# Shaping an antibody interface against ThiS

The starting design is an antibody Fv modelled against the sulfur carrier protein ThiS from Alphaproteobacteria.

Target sequence: MIIYLNGEERQVPAGTSLPELIGQLELDPRGVAVERNREIVMKSHWDQTILAEGDQLELVQFVGGG

Starting design: VH: QVQLVQSGAEVKKPGSSVKVSCKASGGSIIDFVSSWVRQAPGQGLEWMGWIFPKFGITNYAQKFQGRVIITADESSNTAYMELNSLKSEDTAVYYCAKVGMERTPLGVITVTGAFDIWGQGTMVTVSS VL: DIVLTQTPLSLPVSLGDQASISCRSSQSLLLSDGNNYLHWYLQKPGQSPKLLIYKASNRASGVPDRFSGSGSGTDFTLKISRVEAEDLGVYFCSQTVSASRVTFGAGTKLELK

Backbone model:
């Protein structure tokens, strides 16, 4: 399925979760902030977040893990 | 290119508060990290805190925790720094600055930590 | 917190001289991404600081190539190959290894003899 990561198309498997995407991007989850479809995704909700076709994601990595 | 324009100089009495504004143009204030730094006359630079409005995140230097409030208003495209319970040692030029960002090859945006654009500064004088 | 020690505090030069400014950190500024989070700024008299070098060695946009940064871990150097009058002012190093604890060096004043 197609998602948009910081404005660019990305192909991911259907049913990809947000933690799985963060792992595929090799990010330190402690320093990551996520907005999905113009709504903040709190870290406590990441495990419940399954990506959908056409999702608009903004991922920002802070230096030093926050 | 983003530009930052700050409010004018202020003269304050001890015990009062000041709220300095930092208006962005050439970009939206919610899309970047705004940092605040002060400089007492003839002294070095002292970091106060920052805000990333898109994510609702603020951080304050420990020295200013409890006295500083950093906010942003999307509709006016303006960030604010409020410093309470002013003392004579708070006399300084106050700067806002944008923190730099880079896109990695994997498409992630990282915050570099460097202050790449600065406002012109706001002199705040605290005297009786 | 991380202390940055700049030397010298004052650096008298003649125009055309080579200049070298040191910034030493009480802790390593090298993070696991392979980058050193040490930045250099110039503040000319009566002006706001301007970014010169970020992440130890990267020149900011519009900065002449006579400015170069080097170093890793705890020891960093800013070099100016040929000092020009517009280069006079106070140079600050800064570290951002933690997003919540930014610190600055005390500054090095580059001034004419």
């Amino acid at each position: 399925m197609i998602i948009y990561l910081n404005g660019e198309e990305r192909q991911v498997p259907a049913g990809t979760s947000l933690p799985e995407l963060i792992g595929q991007l090799e990010l330190d989850p402690r320093g990551v902030a996520v907005e999905r479809n113009r709504e903040i995704v709190m870290k406590s909700h990441w495990d419940q977040t399954i990506l959908a076709e056409g999702d608009q994601l903004e991922l920002v990595q802070f230096v030093g893990g926050g | 290119q983003v530009q930052l324009v700050q409010s004018g100089a202020e003269v304050k009495k001890p015990g009062s508060s000041v709220k300095v504004s930092c208006k962005a143009s050439g970009g939206s204030i919610i899309d970047f990290v705004s940092s605040w730094v002060r400089q007492a006359p003839g002294q070095g630079l002292e970091w106060m805190g920052w805000i990333f409005p898109k994510f609702g995140i603020t951080n304050y230097a420990q020295k200013f925790q409890g006295r500083v409030i950093i906010t942003a208003d999307e509709s006016s495209n303006t960030a604010y720094m409020e410093l309470n319970s002013l003392k004579s040692e708070d006399t300084a030029v106050y700067y806002c600055a944008k923190v730099g960002m880079e896109r990695t090859p994997l498409g992630v945006i990282t915050v570099t930590g460097a202050f790449d654009i600065w406002g012109q500064g706001t002199m705040v004088t605290v005297s009786s | 917190d991380i202390v940055l020690t700049q030397t010298p505090l004052s650096l008298p030069v003649s125009l055309g001289d080579q200049a070298s400014i040191s910034c030493r950190s009480s802790q390593s500024l090298l993070l696991s991404d392979g980058n050193n989070y040490l930045h250099w700024y110039l503040q000319k008299p009566g002006q706001s600081p301007k970014l010169l070098i970020y992440k130890a060695s990267n020149r900011a946009s519009g900065v002449p190539d006579r400015f170069s940064g080097s170093g890793s871990g705890t020891d960093f150097t800013l070099k100016i190959s040929r000092v020009e009058a517009e280069d006079l002012g106070v140079y600050f190093c800064s570290q951002t290894v933690s997003a919540s604890r930014v610190t600055f060096g005390a500054g090095t004043k580059l001034e004419l003899k």

Numbering runs sequentially along each chain. Antibody residues carry the label VH or VL, and unlabelled residues belong to ThiS.

CDR-H3 lies along a target strand, where VH Ile109 and VH Val111 form backbone hydrogen bonds with Gln61. In the same loop, VH Val108 rests against Leu25 and Leu27, and VH Arg103 makes a salt bridge with Glu8. From CDR-H2, VH Trp50, VH Phe52 and VH Ile57 gather around Phe62, while VH Phe55 covers Ala33, Val34, Glu35, Ile40 and Val60. VL Leu31 and VL Tyr37 meet Val63.

All structures and outcomes here are computed rather than measured, with each effect judged by comparing predicted interfaces. Each variant is built on the incumbent, the best design so far.

## 1. VH L106N and T110I

What happens when VH L106N and T110I swap polar and nonpolar character at two CDR-H3 sites?

Prediction: The modelled interface improves, and this variant becomes the incumbent. VH Asn106 keeps the leucine's contact with Leu25, hydrogen bonds to that residue's backbone, and uses its own backbone to bond with Arg10. VH Ile110 lies against Gln61, as threonine did. Either change could supply the gain.

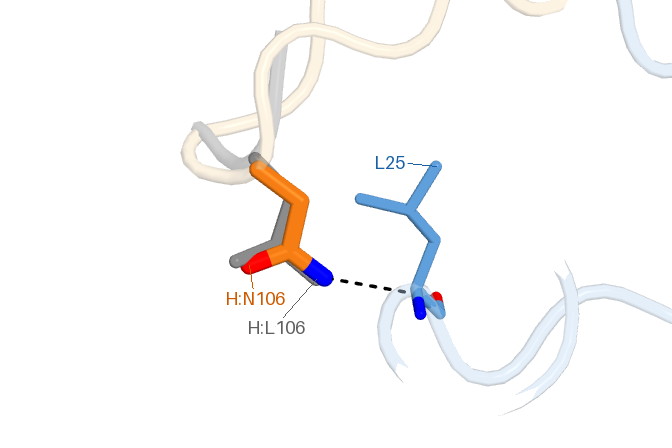
VH L106N beside Leu25, with the old side chain gray, the new one orange and the target blue. Only one of the repeated predictions is pictured each time, with dashes for its possible hydrogen bonds; the text counts only contacts that most of the models share.

## 2. VH V111F

How does the strand pairing respond to the larger side chain of VH V111F?

Prediction: Predicted affinity is lower, so valine stays. The phenylalanine retains the Gln61 backbone bond and Phe62 contact and adds Val60. However, VH Ile110 loses Gln61 and VL Leu31 loses Val63, suggesting that the ring fits at its neighbours' expense.

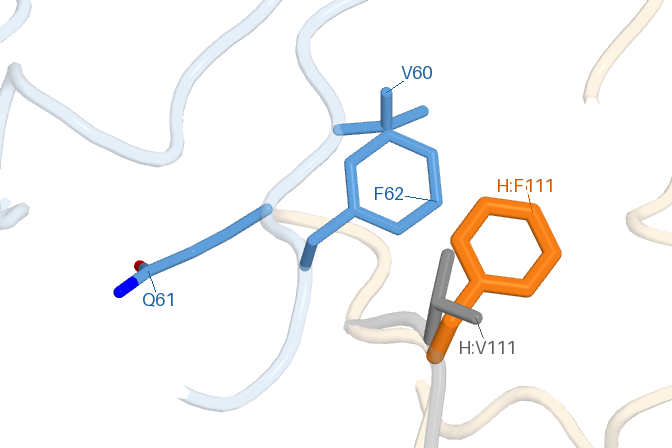
VH V111F with target Val60, Gln61 and Phe62.

## 3. VH V108E and VL S98H

What follows from VH V108E in CDR-H3 together with VL S98H in CDR-L3?

Prediction: The modelled interface deteriorates sharply. VH Glu108 still sits against Leu25 and Leu27, probably a costly setting for a charge. Nearby, hydrogen bonds from VH Asn106 to Leu25 and VH Ile109 to Leu59 disappear. VL position 98 only grazes the target before and after, making the glutamate the likelier cause.

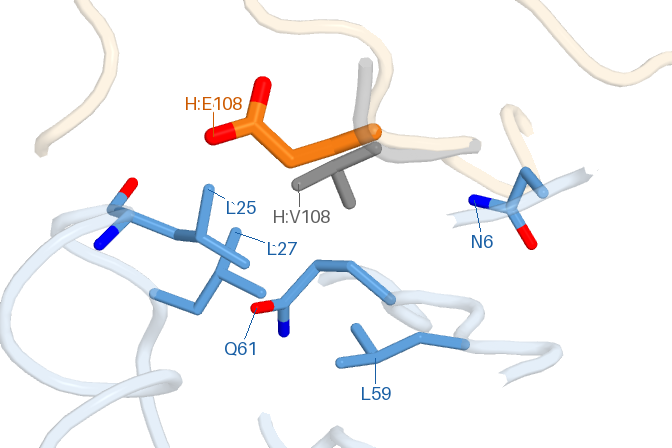
VH V108E near target Leu25, Leu27 and Leu59.

## 4. VH F55L and I109L

What does leucine do in two loops at once, through VH F55L and I109L?

Prediction: This variant has lower predicted affinity. VH Leu55 keeps Glu35, Ile40 and Val60 but no longer reaches Ala33 or Val34. VH Leu109 gives up Val60 and the backbone bond to Leu59. Both sites remain hydrophobic, so shape seems to matter in at least one.

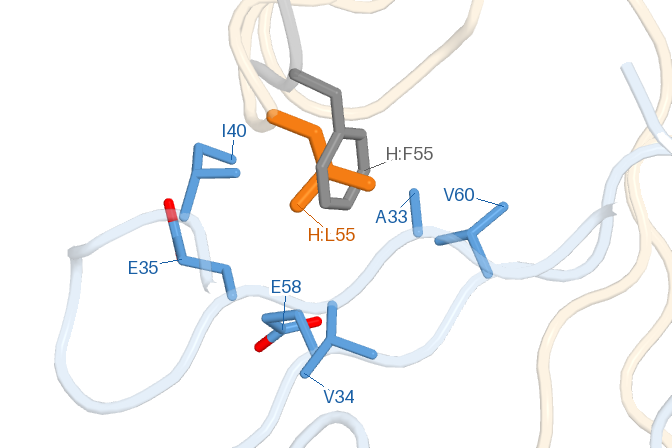
VH F55L among target Ala33, Val34, Glu35, Ile40 and Val60.

## 5. VH N59G and R103D, VL T96G

How does the charge reversal VH R103D fare alongside VH N59G and VL T96G?

Prediction: The modelled interface deteriorates. VH Arg103 paired with Glu8 and hydrogen bonded to the Asn6 backbone. Aspartate makes no lasting contact, and Glu8 may repel it. The glycines replace residues that only brushed Gly66 and Val63, though they could also loosen their loops.

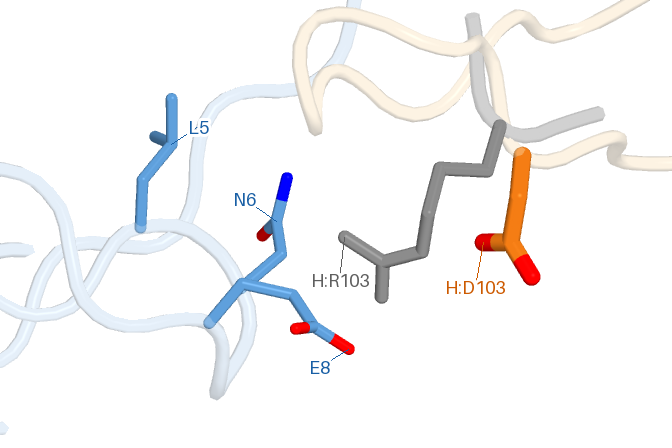
VH R103D with target Leu5, Asn6 and Glu8.

## 6. VH N106Q

What comes of lengthening a CDR-H3 amide with VH N106Q?

Prediction: Predicted affinity is essentially unchanged, and the incumbent stays. Glutamine loses the hydrogen bonds to Arg10 and Leu25, merely skimming those residues and Leu5. The bonds therefore seem to contribute little, hinting that VH T110I mattered in variant 1.

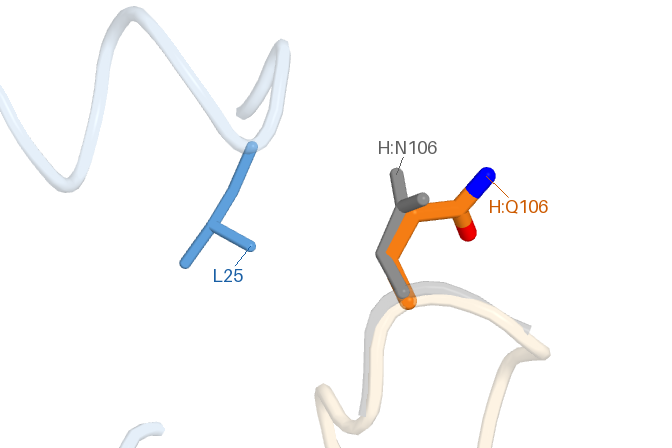
VH N106Q beside target Leu25.

## 7. VH F55Y and V111W

How do the bulkier side chains of VH F55Y and V111W affect the complex?

Prediction: Predicted affinity is much lower. VH Tyr55 loses Glu35 and Val60. VH Trp111 keeps its backbone bond but trades Phe62 for Val60, and VL Leu31 leaves Val63, echoing the apparent crowding in variant 2. A new salt bridge between VH Lys54 and Glu35 does not compensate.

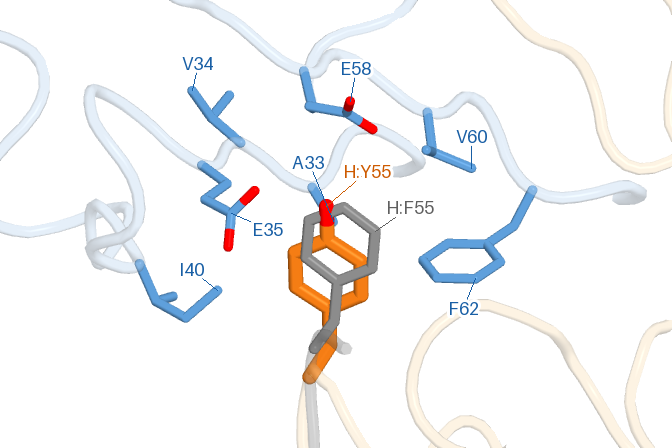
VH F55Y with target Ala33, Val34, Glu35, Ile40 and Val60.

## 8. VH I57L and V111A

What happens when VH I57L and V111A reshape the surface around Phe62?

Prediction: The pair makes the modelled interface deteriorate. Both new residues still touch Phe62, and the Gln61 backbone bond survives, although VH Ile109 loses its bond to Leu59. Alanine may fill the space less well, but the contacts offer little explanation.

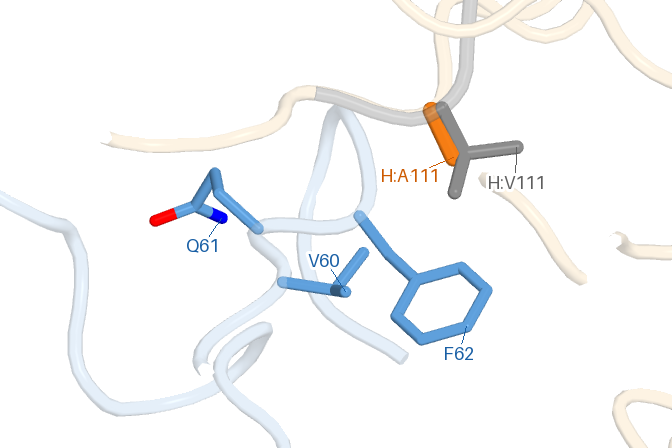
VH V111A against target Val60, Gln61 and Phe62.

## 9. VH F55I and VL L31T

What is the effect of the beta-branched side chains introduced by VH F55I and VL L31T?

Prediction: Predicted affinity is lower than the incumbent's. Of the patch under the old ring, VH Ile55 retains only Ala33, while picking up Phe62. In CDR-L1, the smaller, more polar VL Thr31 lets go of Val63. Both losses of packing plausibly contribute.

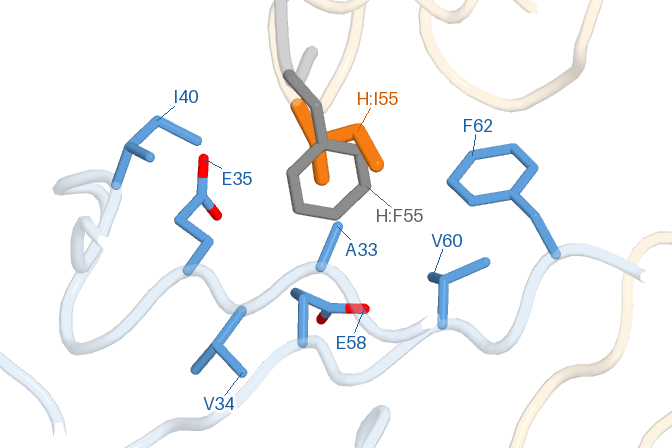
VH F55I near target Ala33, Val34, Val60 and Phe62.

## 10. VH G56E, P105S and G107A

How does the design respond when VH G56E, P105S and G107A replace two glycines and a proline?

Prediction: Predicted affinity is higher, and all three changes are carried forward. VH Ala107 keeps the backbone bond to Asn6 and adds packing with Leu5 and Glu8. VH Glu56 reaches Ile40, which VH Phe55 relinquishes, while VH position 105 stays clear of the target. VH Arg103 loses some packing but keeps its salt bridge. Filling space beside the former glycines may help, though no change is tested alone.

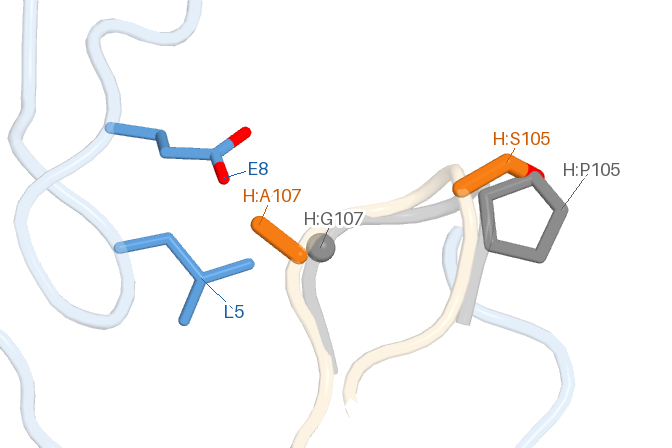
VH G107A and P105S with target Leu5 and Glu8.

## 11. VH F55M and A107P

What results from pairing a flexible side chain, VH F55M, with a rigid one, VH A107P?

Prediction: Relative to the new incumbent, the modelled interface deteriorates. Methionine keeps the ring's partners, now including Glu58, and adds Ile40. Proline preserves the alanine's contacts. VH Val108 loses Leu25, but VH Ile109 regains its Leu59 bond, so the contacts do not clearly explain the result.

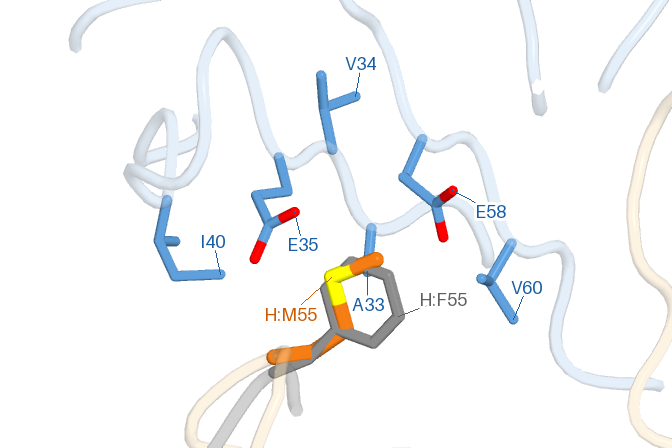
VH F55M among target Ala33, Val34, Glu35, Ile40, Glu58 and Val60.

## 12. VH A107H, I109N and V111R

What happens when VH A107H, I109N and V111R make CDR-H3 more polar?

Prediction: Predicted affinity is far lower, and the antibody cannot be placed reliably. The old residues supplied nonpolar packing against Leu5, Val60 and Phe62. Polar or charged groups probably suit that surface poorly, but their contacts are unknown.

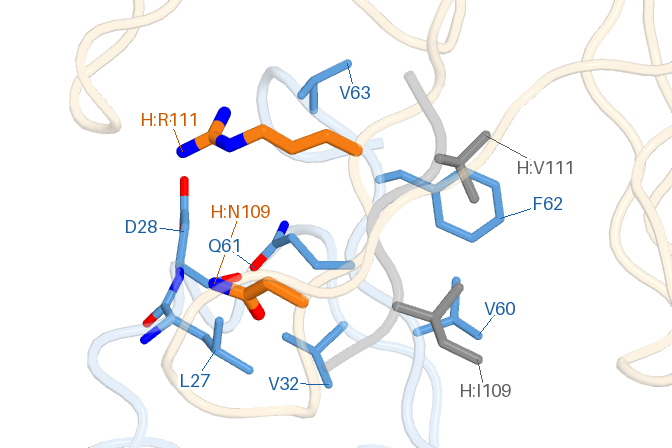
VH I109N and V111R laid onto the earlier design's pose, near target Val60, Gln61, Phe62 and Val63.

## 13. VH F55V and VL L31V

How does the complex fare with the shorter side chains of VH F55V and VL L31V?

Prediction: The modelled interface deteriorates markedly. VL Val31 still meets Val63, whereas VH Val55 holds only Ala33, abandoning Val34, Glu35, Glu58 and Val60. Losing the ring's broad coverage is the likelier cause.

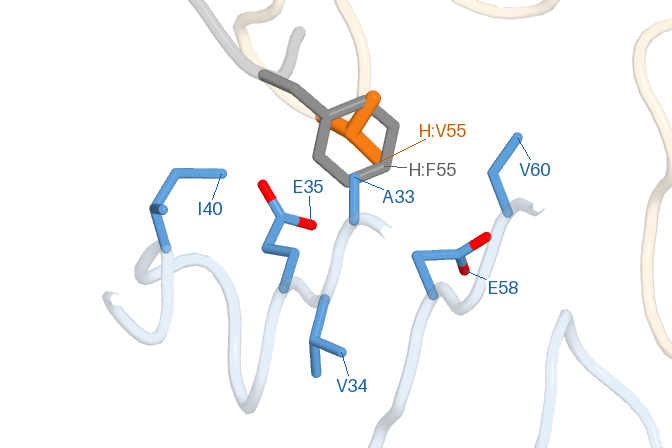
VH F55V with target Ala33, Val34, Glu35, Glu58 and Val60.

## 14. VH K54F and V108S, VL V97Q

What do VH K54F, VH V108S and VL V97Q do across three loops?

Prediction: Together they give much lower predicted affinity, with no dependable binding geometry. In the incumbent, VH Lys54 forms a salt bridge with Glu58, VH Val108 covers Leu25 and Leu27, and VL Val97 has only glancing contacts. Removing the charge pair, the hydrophobic cover or both could be responsible.

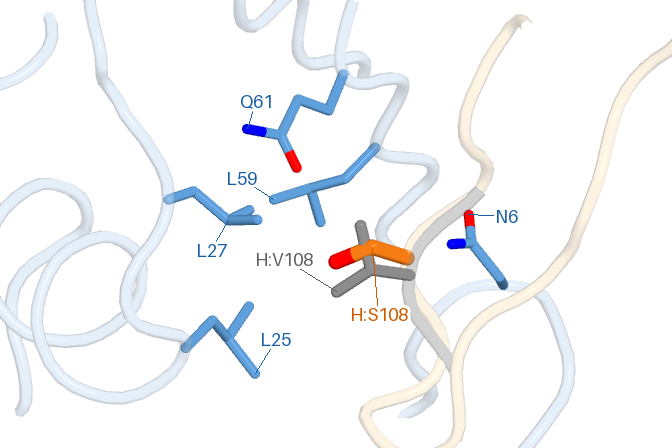
VH V108S near target Leu25, Leu27 and Leu59.

## 15. VH K54R, I110G and V111S

What follows when VH K54R keeps a positive charge while VH I110G and V111S trim CDR-H3?

Prediction: The modelled interface deteriorates severely, leaving the antibody's position uncertain. Glycine and serine remove the branched side chains that lay against Gln61 and Phe62. Such residues also favor an extended backbone, so the strand pairing may suffer. The arginine's share cannot be separated.

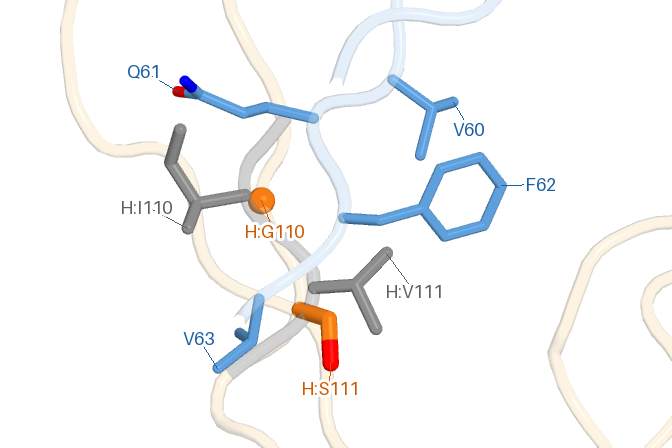
VH V111S and I110G with target Val60, Gln61, Phe62 and Val63.

## 16. VH A107L and I110L

How do two CDR-H3 leucines, VH A107L and I110L, compare with the incumbent's residues?

Prediction: Predicted affinity comes out lower. VH Leu107 keeps Asn6 and Glu8 but loses Leu5, while VH Leu110 adds Val63 to its Gln61 contact. Despite other gains along the loop, VH Arg103 loses its salt bridge and VH Val108 shifts from Leu25 to Leu59. The loop may be rearranging to accommodate the leucines.

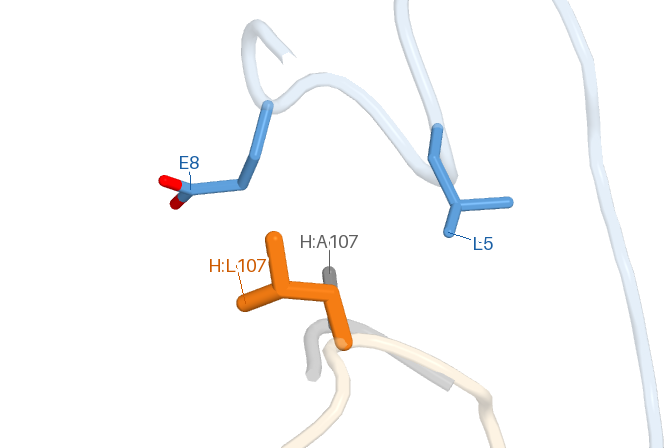
VH A107L beside target Leu5 and Glu8.

## 17. VH G113M

What does VH G113M do by adding a side chain late in CDR-H3?

Prediction: The modelled interface improves, making this variant the incumbent. Glycine had no stable contact, whereas methionine rests against Val63. VH Val111 and VL Ala99 both gain backbone hydrogen bonds with Val63, and VH Val111 also reaches Val60. This lone change earns the credit, probably by settling the target's tail between VH and VL.

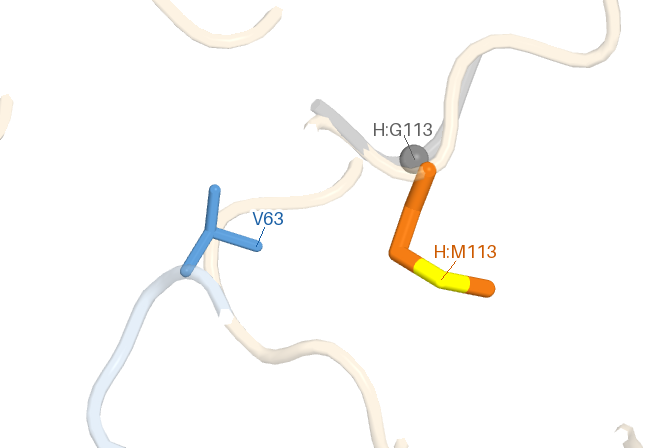
VH G113M against target Val63.

## The resulting design

Variant 17 is the best overall, carrying VH G56E, P105S, L106N, G107A, T110I and G113M with VL unchanged. Its interface is confidently modelled, and its predicted affinity is much higher than the starting design's.

Final sequence: VH: QVQLVQSGAEVKKPGSSVKVSCKASGGSIIDFVSSWVRQAPGQGLEWMGWIFPKFEITNYAQKFQGRVIITADESSNTAYMELNSLKSEDTAVYYCAKVGMERTSNAVIIVTMAFDIWGQGTMVTVSS VL: DIVLTQTPLSLPVSLGDQASISCRSSQSLLLSDGNNYLHWYLQKPGQSPKLLIYKASNRASGVPDRFSGSGSGTDFTLKISRVEAEDLGVYFCSQTVSASRVTFGAGTKLELK

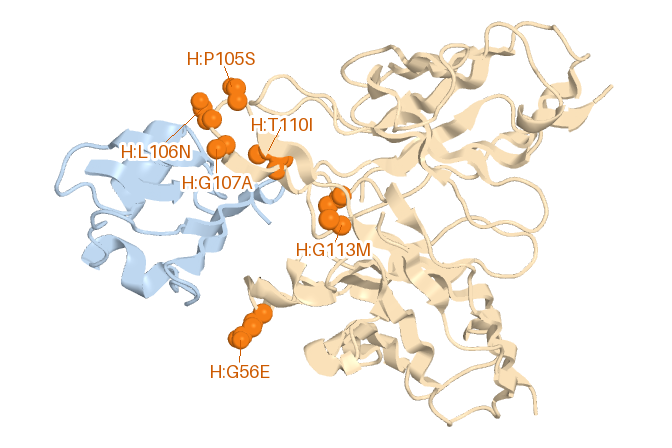
The whole final complex, with ThiS pale blue, the antibody pale orange and side chains that differ from the start as orange spheres.

## What ThiS wants from a binder

The predictions favor backbone pairing with Gln61 and Val63, supported by closely fitting hydrophobic side chains: isoleucine at VH 109 and 110, valine at VH 111 and methionine at VH 113. The last two have the most direct evidence, since single changes test them.

Around this core, they favor a small alanine at VH 107, a nonpolar valine at VH 108 against Leu25 and Leu27, and positive charges at VH 103 and 54 facing Glu8 and Glu58, respectively. VH Trp50, VH Phe52 and VH Ile57 enclose Phe62, while VH Phe55 spans the patch around Ala33 and Val60. Every variant replacing that ring has lower predicted affinity, although each includes another change. VH 106 accepts either amide.

The predictions disfavor aromatic bulk at VH 111. With less certainty, because the changes come in groups, they also disfavor polar or charged residues at VH 108 to 111, trimming VH 55, 110 or 111, and an acid facing Glu8.